# Editing a minibinder against an Actinomycetota SRPBCC family protein

The starting design is a helical minibinder of 70 residues that lays its first helix across an SRPBCC family protein from Actinomycetota.

Target sequence: MVVVIEIVRQAHVDAPVDDVWAKVSDAVRAPEWFAFAERVEVRAGDGLGQLRTQHGRWGGKPAEVDQEVIAFEPGRLLAWRHVEERLNGKPAPKFAASTEFRIELAQEDGGTSVTLRSLQEPAGRVKGWLMKAFGAKDVAKAMETSLARLSGEELGQ

Starting binder sequence: SEEFKAEIREVLAEHYNAFKEADAEDELEPTSADELFTGGDRPEMREFLINMRDDMGMGFTEEFIDWLFQ

A model of the two together, with the target as the first chain:
Amino acid sequence: MVVVIEIVRQAHVDAPVDDVWAKVSDAVRAPEWFAFAERVEVRAGDGLGQLRTQHGRWGGKPAEVDQEVIAFEPGRLLAWRHVEERLNGKPAPKFAASTEFRIELAQEDGGTSVTLRSLQEPAGRVKGWLMKAFGAKDVAKAMETSLARLSGEELGQ
Amino acid sequence: SEEFKAEIREVLAEHYNAFKEADAEDELEPTSADELFTGGDRPEMREFLINMRDDMGMGFTEEFIDWLFQ
């Protein structure tokens, strides 16, 4: 039985679902709202199977995550998996054997419900314990920041 | 348990050595978990764990870090 660690945050965005989808599904626009990314480079394709590299920083060092889009349902779901993670150009040390990230949209009264979901399979039981005990806070905070930016308010709420 | 603590030390030593290797021009000889937690690199390992929040998003408390070195 595979253990999966899930981190979820949700917010309401005062915009039609198609407008939200146009923004969140466009990798080049990720730095506008997605706190995990300083830049996302599309390497090949579009929609399902798109290959991209997300650029950010971990501990002041350049970090890269190669990603493959594994679900692409306009107006409803964008998901990608991590293909490779690098720190300062070298294979990154990692706690998870697999990571999937989802952006889920649902139309609701007055706008769009946006859910950010991270799914990680630990690379071992001790690593899983560490992830559960200590690993969720920064991811959850970045999700909260991202949702605040997406709604057009960066108020730190 | 002491066995669980030793397993945690091994995982954290693995990450310490990988992080140091990322900065290295040449291949580095890895430092054992025992040396990192009970030997000559204890201050450096402690600093690494305190800063892991910035590197890997791990929210280690000071109490947990202290326990690792006991």

The early turns of binder helix 1 meet a target helix bearing V126, K127, W129 and L130, while its later turns reach target P93, F95, K61 and the loop around N88 and K90. Binder M58, F60 and F64 gather around target F134. All structures here are computed, and the effect of each edit is inferred from a model's assessment of the interface rather than measured.

## The target helix and its hydrophobic partners

The first step, F4Y, adds a hydroxyl to a helix 1 ring that rests against target W129. Predicted affinity is lower, and the starting design stands. The tyrosine still meets W129, so the contacts do not explain the drop.

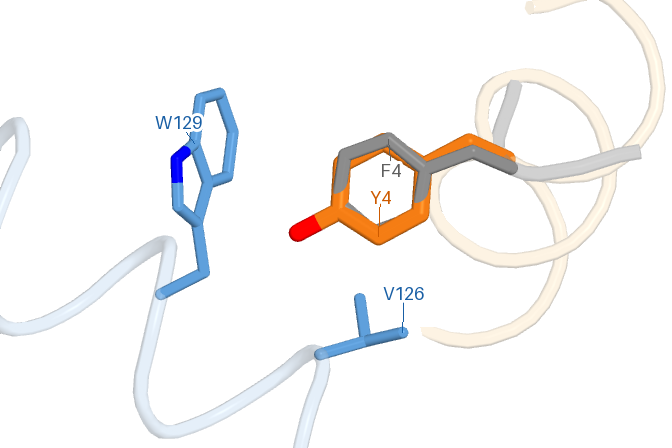
F4Y beside target V126 and W129, with the old side chain gray, the new one orange and target residues blue. The close-ups each come from a single predicted structure, whose polar contacts are dashed; a bond that most other predictions lack is treated as absent in the text.

I8L+F19L changes both ends of helix 1, where I8 touches target V126, W129 and L130, and F19 touches target K61 and L87. The pair scores far below the start and is dropped. L8 keeps the same partners, but L19 has no stable contact, and the binder loses its D23 salt bridge to target K61 and its M52 contact with target F95. The missing ring is a plausible cause, though neither edit is tested alone.

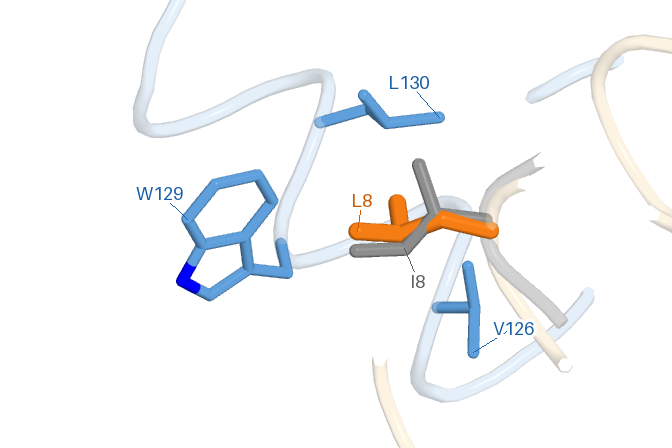
I8L with target V126, W129 and L130.

F64N replaces a helix 4 ring that lies against target W129, L130 and F134. Predicted affinity is far lower, and the edit is discarded. The model can no longer place the binder with confidence, probably because a small polar amide cannot cover this hydrophobic patch.

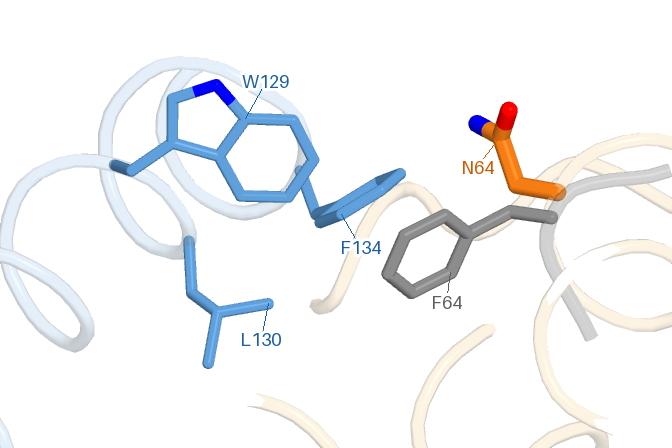
F64N with target W129, L130 and F134.

F4L exchanges the ring against target W129 for an aliphatic side chain. It scores below the start, so F4 stays. Leucine makes no lasting contact with the target, suggesting that it lacks the reach or flat face needed here.

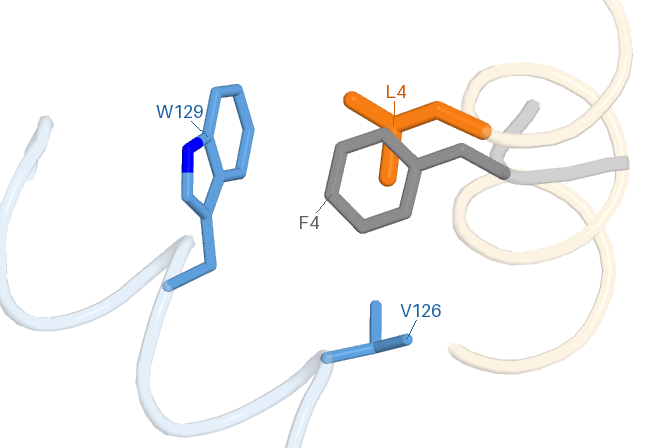
F4L with target V126 and W129.

## The regions around target G59 and F134

F19Y+D55N alters the ring beside target K61 and L87, along with a helix 3 aspartate that only grazes target W58 and G59. Predicted affinity is higher, and this becomes the best design so far. Y19 retains its neighbours and hydrogen bonds to the backbone of target G59, while N55 settles against that glycine with a backbone-to-backbone hydrogen bond. Removing a charge may ease this approach, but the step cannot separate the two edits.

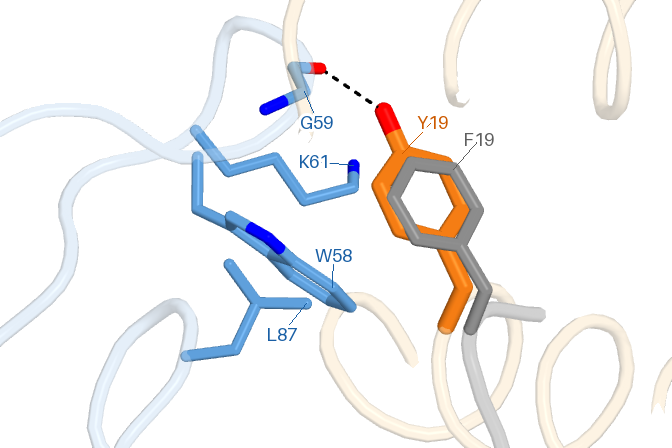
F19Y with target W58, G59, K61 and L87.

In R53W+F60W, tryptophans replace a helix 3 arginine that brushes target D138 and a loop phenylalanine against target F134. The result scores below the best design so far and is set aside. W53 remains marginal, while W60 adds target L130 to its contacts. The contacts offer no clear reason for the decline, and either edit could be responsible.

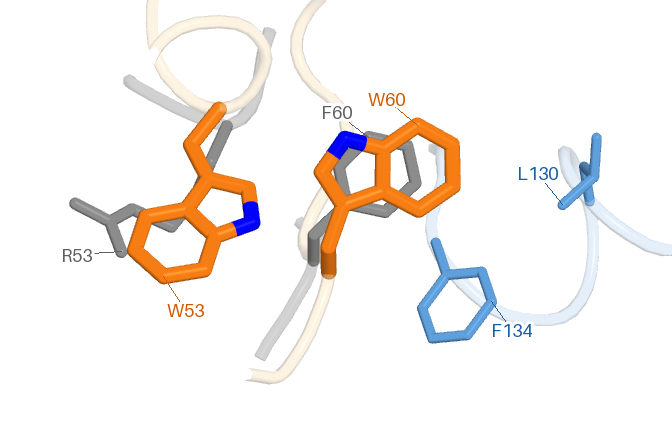
F60W and R53W with target L130 and F134.

G59A adds a methyl group to the binder's own loop glycine, whose backbone hydrogen bonds to that of target F134. Predicted affinity is about the same, and glycine is retained. The bond survives, as suits an interaction that needs no side chain, although binder M56 shifts from target W58 and G59 to P93.

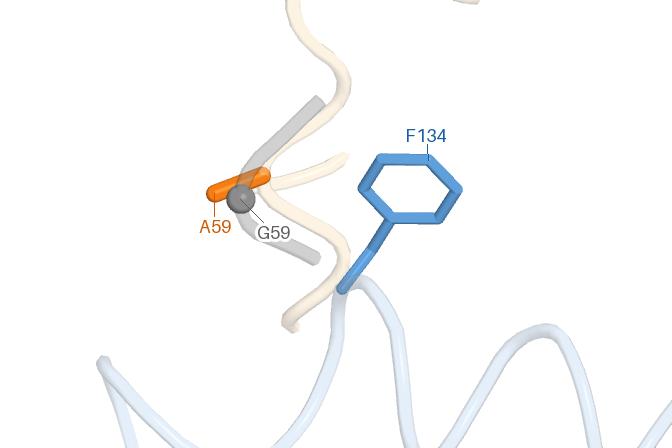
Binder G59A with target F134.

D23F removes the helix 1 aspartate that forms a salt bridge with target K61. It scores about level with the best design so far and is not adopted. The ring lies against target K61, L87 and N88, so nonpolar contact may compensate for the lost charge pair.

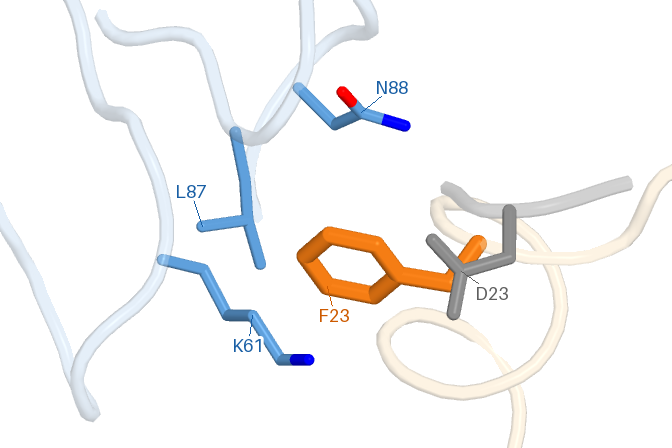
D23F with target K61, L87 and N88.

## Along binder helix 1

V11I lengthens a side chain that by now touches target V126, K127 and L130. The design scores above the best so far and replaces it. Isoleucine keeps those partners and reaches target F95, although binder E7 loses a salt bridge to target R125. The extra carbon probably fills space between the target's helix and loop.

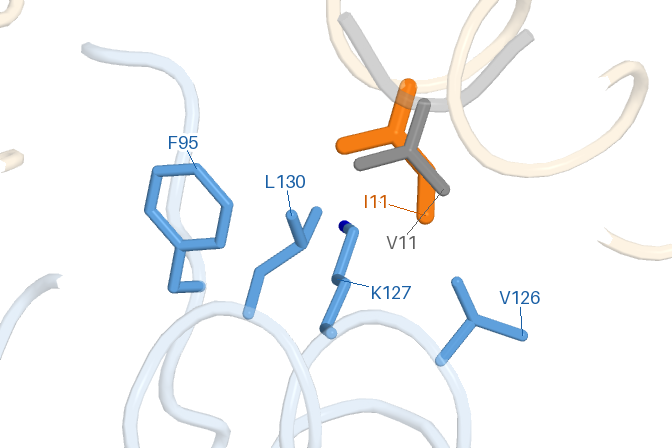
V11I with target F95, V126, K127 and L130.

F4Y is now made on this background, where F4 touches target V126 and W129. Predicted affinity is far lower, and F4 remains. The tyrosine gives up both contacts for a hydrogen bond to target R125, and binder I8 also parts from W129. Together with the earlier edits here, this suggests that the site prefers a wholly nonpolar ring.

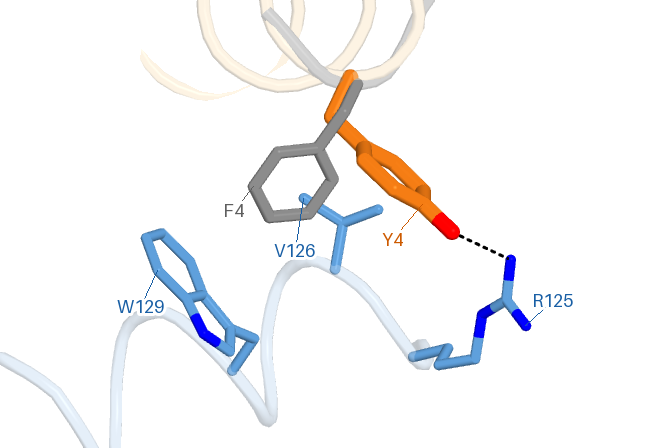
F4Y with target R125, V126 and W129.

H15F replaces a histidine lying among target W58, P93 and F95. Predicted affinity is higher, and the edit is carried forward. Phenylalanine holds these contacts and adds target K94, while the salt bridge from binder E7 to target R125 returns. A less polar ring likely suits a site lined by proline and aromatic residues.

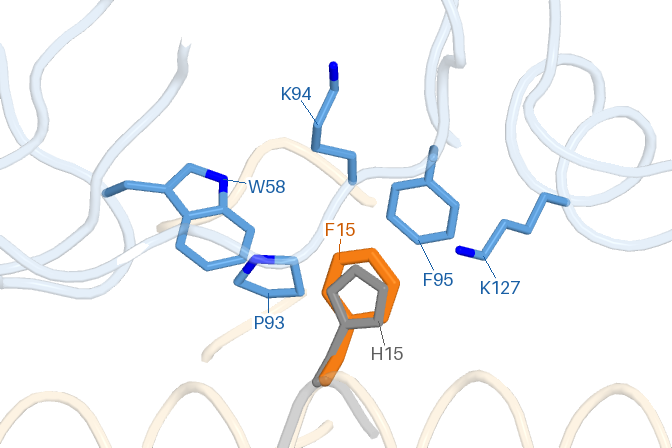
H15F with target W58, P93, K94, F95 and K127.

Y19F removes the hydroxyl bonded to the backbone of target G59 from a ring that also touches G59 and K61. The design scores about the same, and Y19 is kept. Phenylalanine contacts target G59, K61 and L87, so the ring appears to matter more than the hydrogen bond. This hints that D55N contributed to the earlier gain, although the background has since changed.

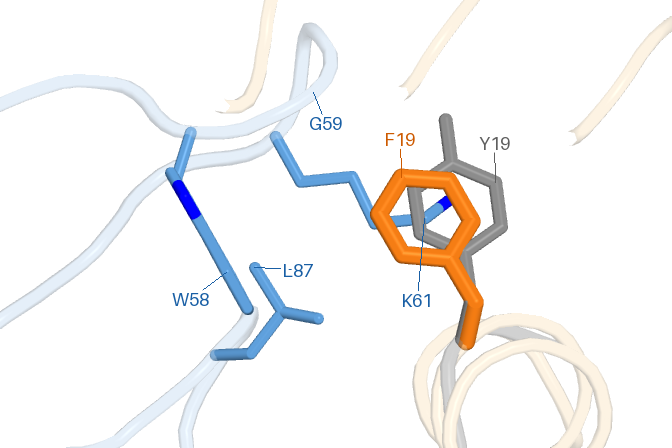
Y19F with target W58, G59, K61 and L87.

F15L puts leucine in place of the ring that meets target W58, P93, K94 and F95. It scores far below the best design so far and is rejected. Leucine reaches only P93 and F95. Binder M52 also loses target F95, and binder N55 loses its hydrogen bond to target G59, suggesting that the ring helps seat helix 3.

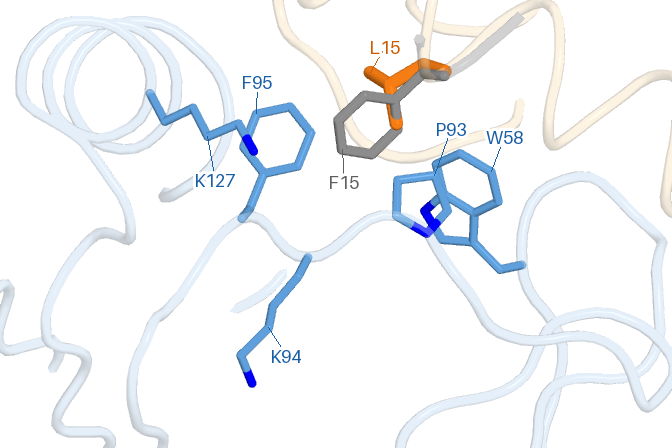
F15L with target W58, P93, K94, F95 and K127.

## The target loops around K90 and F95

E21L changes a helix 1 glutamate that hydrogen bonds to target K90 through the backbone. Predicted affinity is essentially unchanged, and E21 stays. Leucine preserves the bond, which implies that the negative charge contributes little.

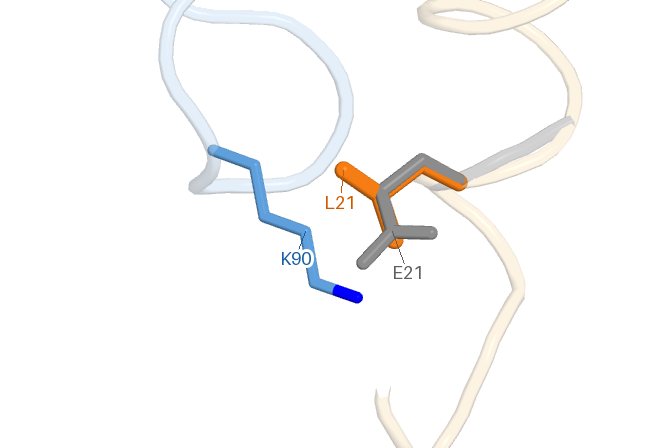
E21L with target K90.

E27D shortens an acidic binder loop residue that has no persistent target contact. It scores on a par with the best design so far and is not retained. Aspartate likewise stays clear of the target, consistent with a position outside the interface.

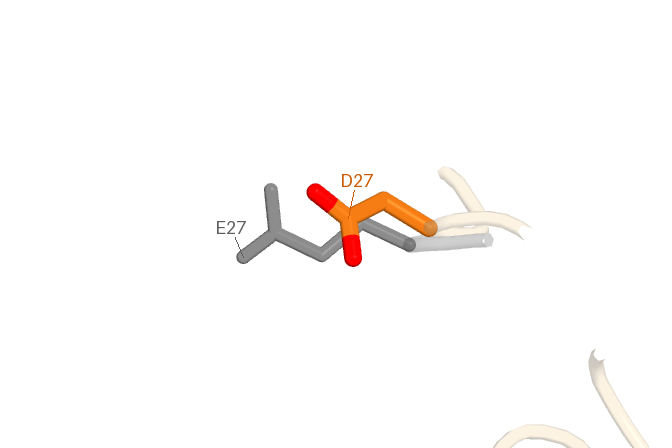
E27D, with no target residue close enough to be drawn.

M52L introduces a branch into the helix 3 side chain that touches target F95. Predicted affinity is far lower, so methionine is kept. Leucine meets target W58 instead, and binder N55 loses both its contact and its hydrogen bond with target G59. Methionine's longer, flexible chain probably reaches F95 without displacing the helix.

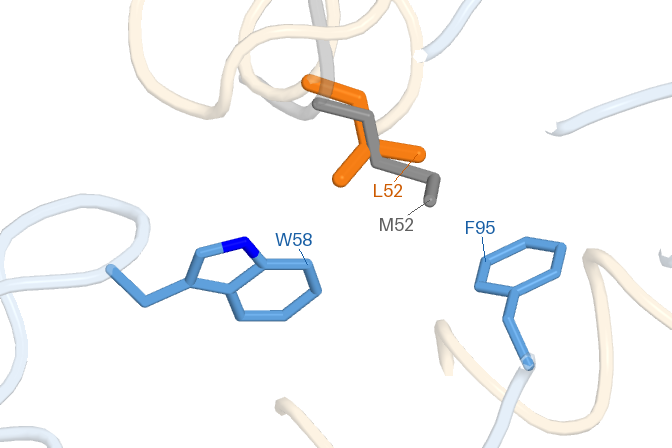
M52L with target W58 and F95.

E21R reverses the charge of the binder residue whose backbone bonds to target K90. The design scores about the same, and the edit is left out. The bond persists with arginine, as it does with leucine, so side chain identity seems to matter little here.

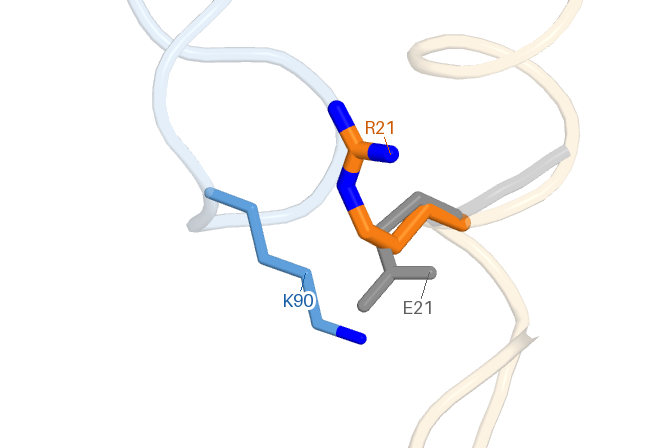
E21R with target K90.

F15W+F60V enlarges the ring among target W58, P93, K94 and F95 and shrinks the residue against target F134. The pair scores far below the best design so far and is not kept. W15 loses K94, while V60 still touches F134. The binder also loses the links from E14 to target K127, M52 to target F95 and N55 to target G59. Tryptophan may crowd the site, or valine may cover too little, and the two effects cannot be separated.

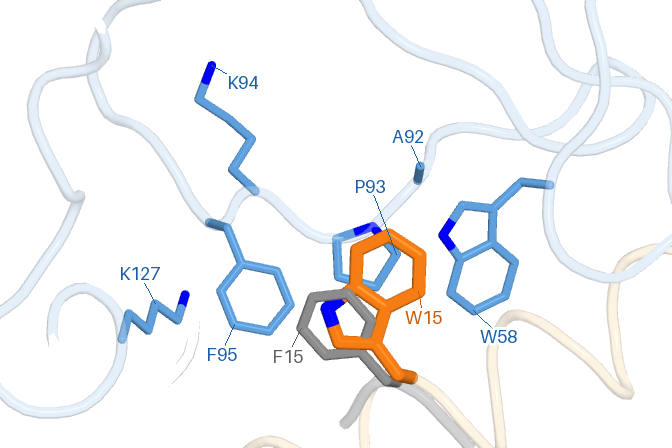
F15W with target W58, A92, P93, K94, F95 and K127.

## The resulting interface

The best design overall carries V11I+H15F+F19Y+D55N. Its predicted affinity is far higher than that of the start, and its interface is modelled with confidence.

Final binder sequence: SEEFKAEIREILAEFYNAYKEADAEDELEPTSADELFTGGDRPEMREFLINMRDNMGMGFTEEFIDWLFQ

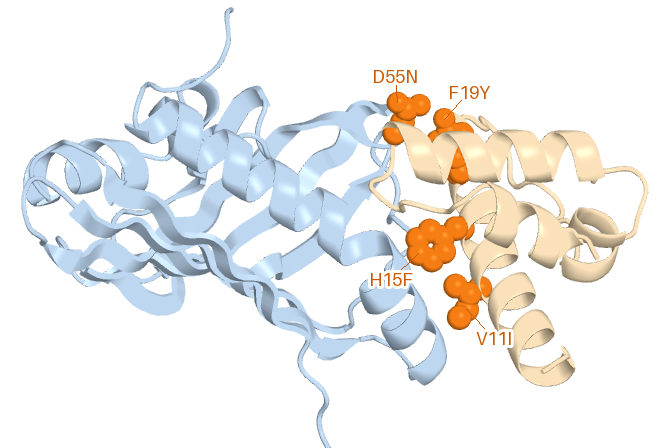
The whole final complex, with the target pale blue, the binder pale orange and side chains that differ from the start as orange spheres.

The predictions favor a closely fitted hydrophobic face on the binder. Against the target helix, they favor phenylalanine at binder positions 4 and 64 and isoleucine at 11. Around target F95, they favor phenylalanine at 15 and methionine at 52. Position 19 appears to need an aromatic ring, with or without a hydroxyl, and asparagine at 55 accompanies a close approach to the backbone of target G59. I8 and F60 are best retained, though the evidence comes only from paired edits. Binder positions 21, 23, 27 and 59 tolerate the substitutions tried.

The predictions argue against adding polar groups at binder positions 4 and 64, and against leucine at 4, 15 or 52. Neither design with added tryptophans is favored. Several of the largest predicted losses separate binder M52 from target F95 and break the bond from binder N55 to target G59, so edits that unseat helix 3 appear especially worth avoiding.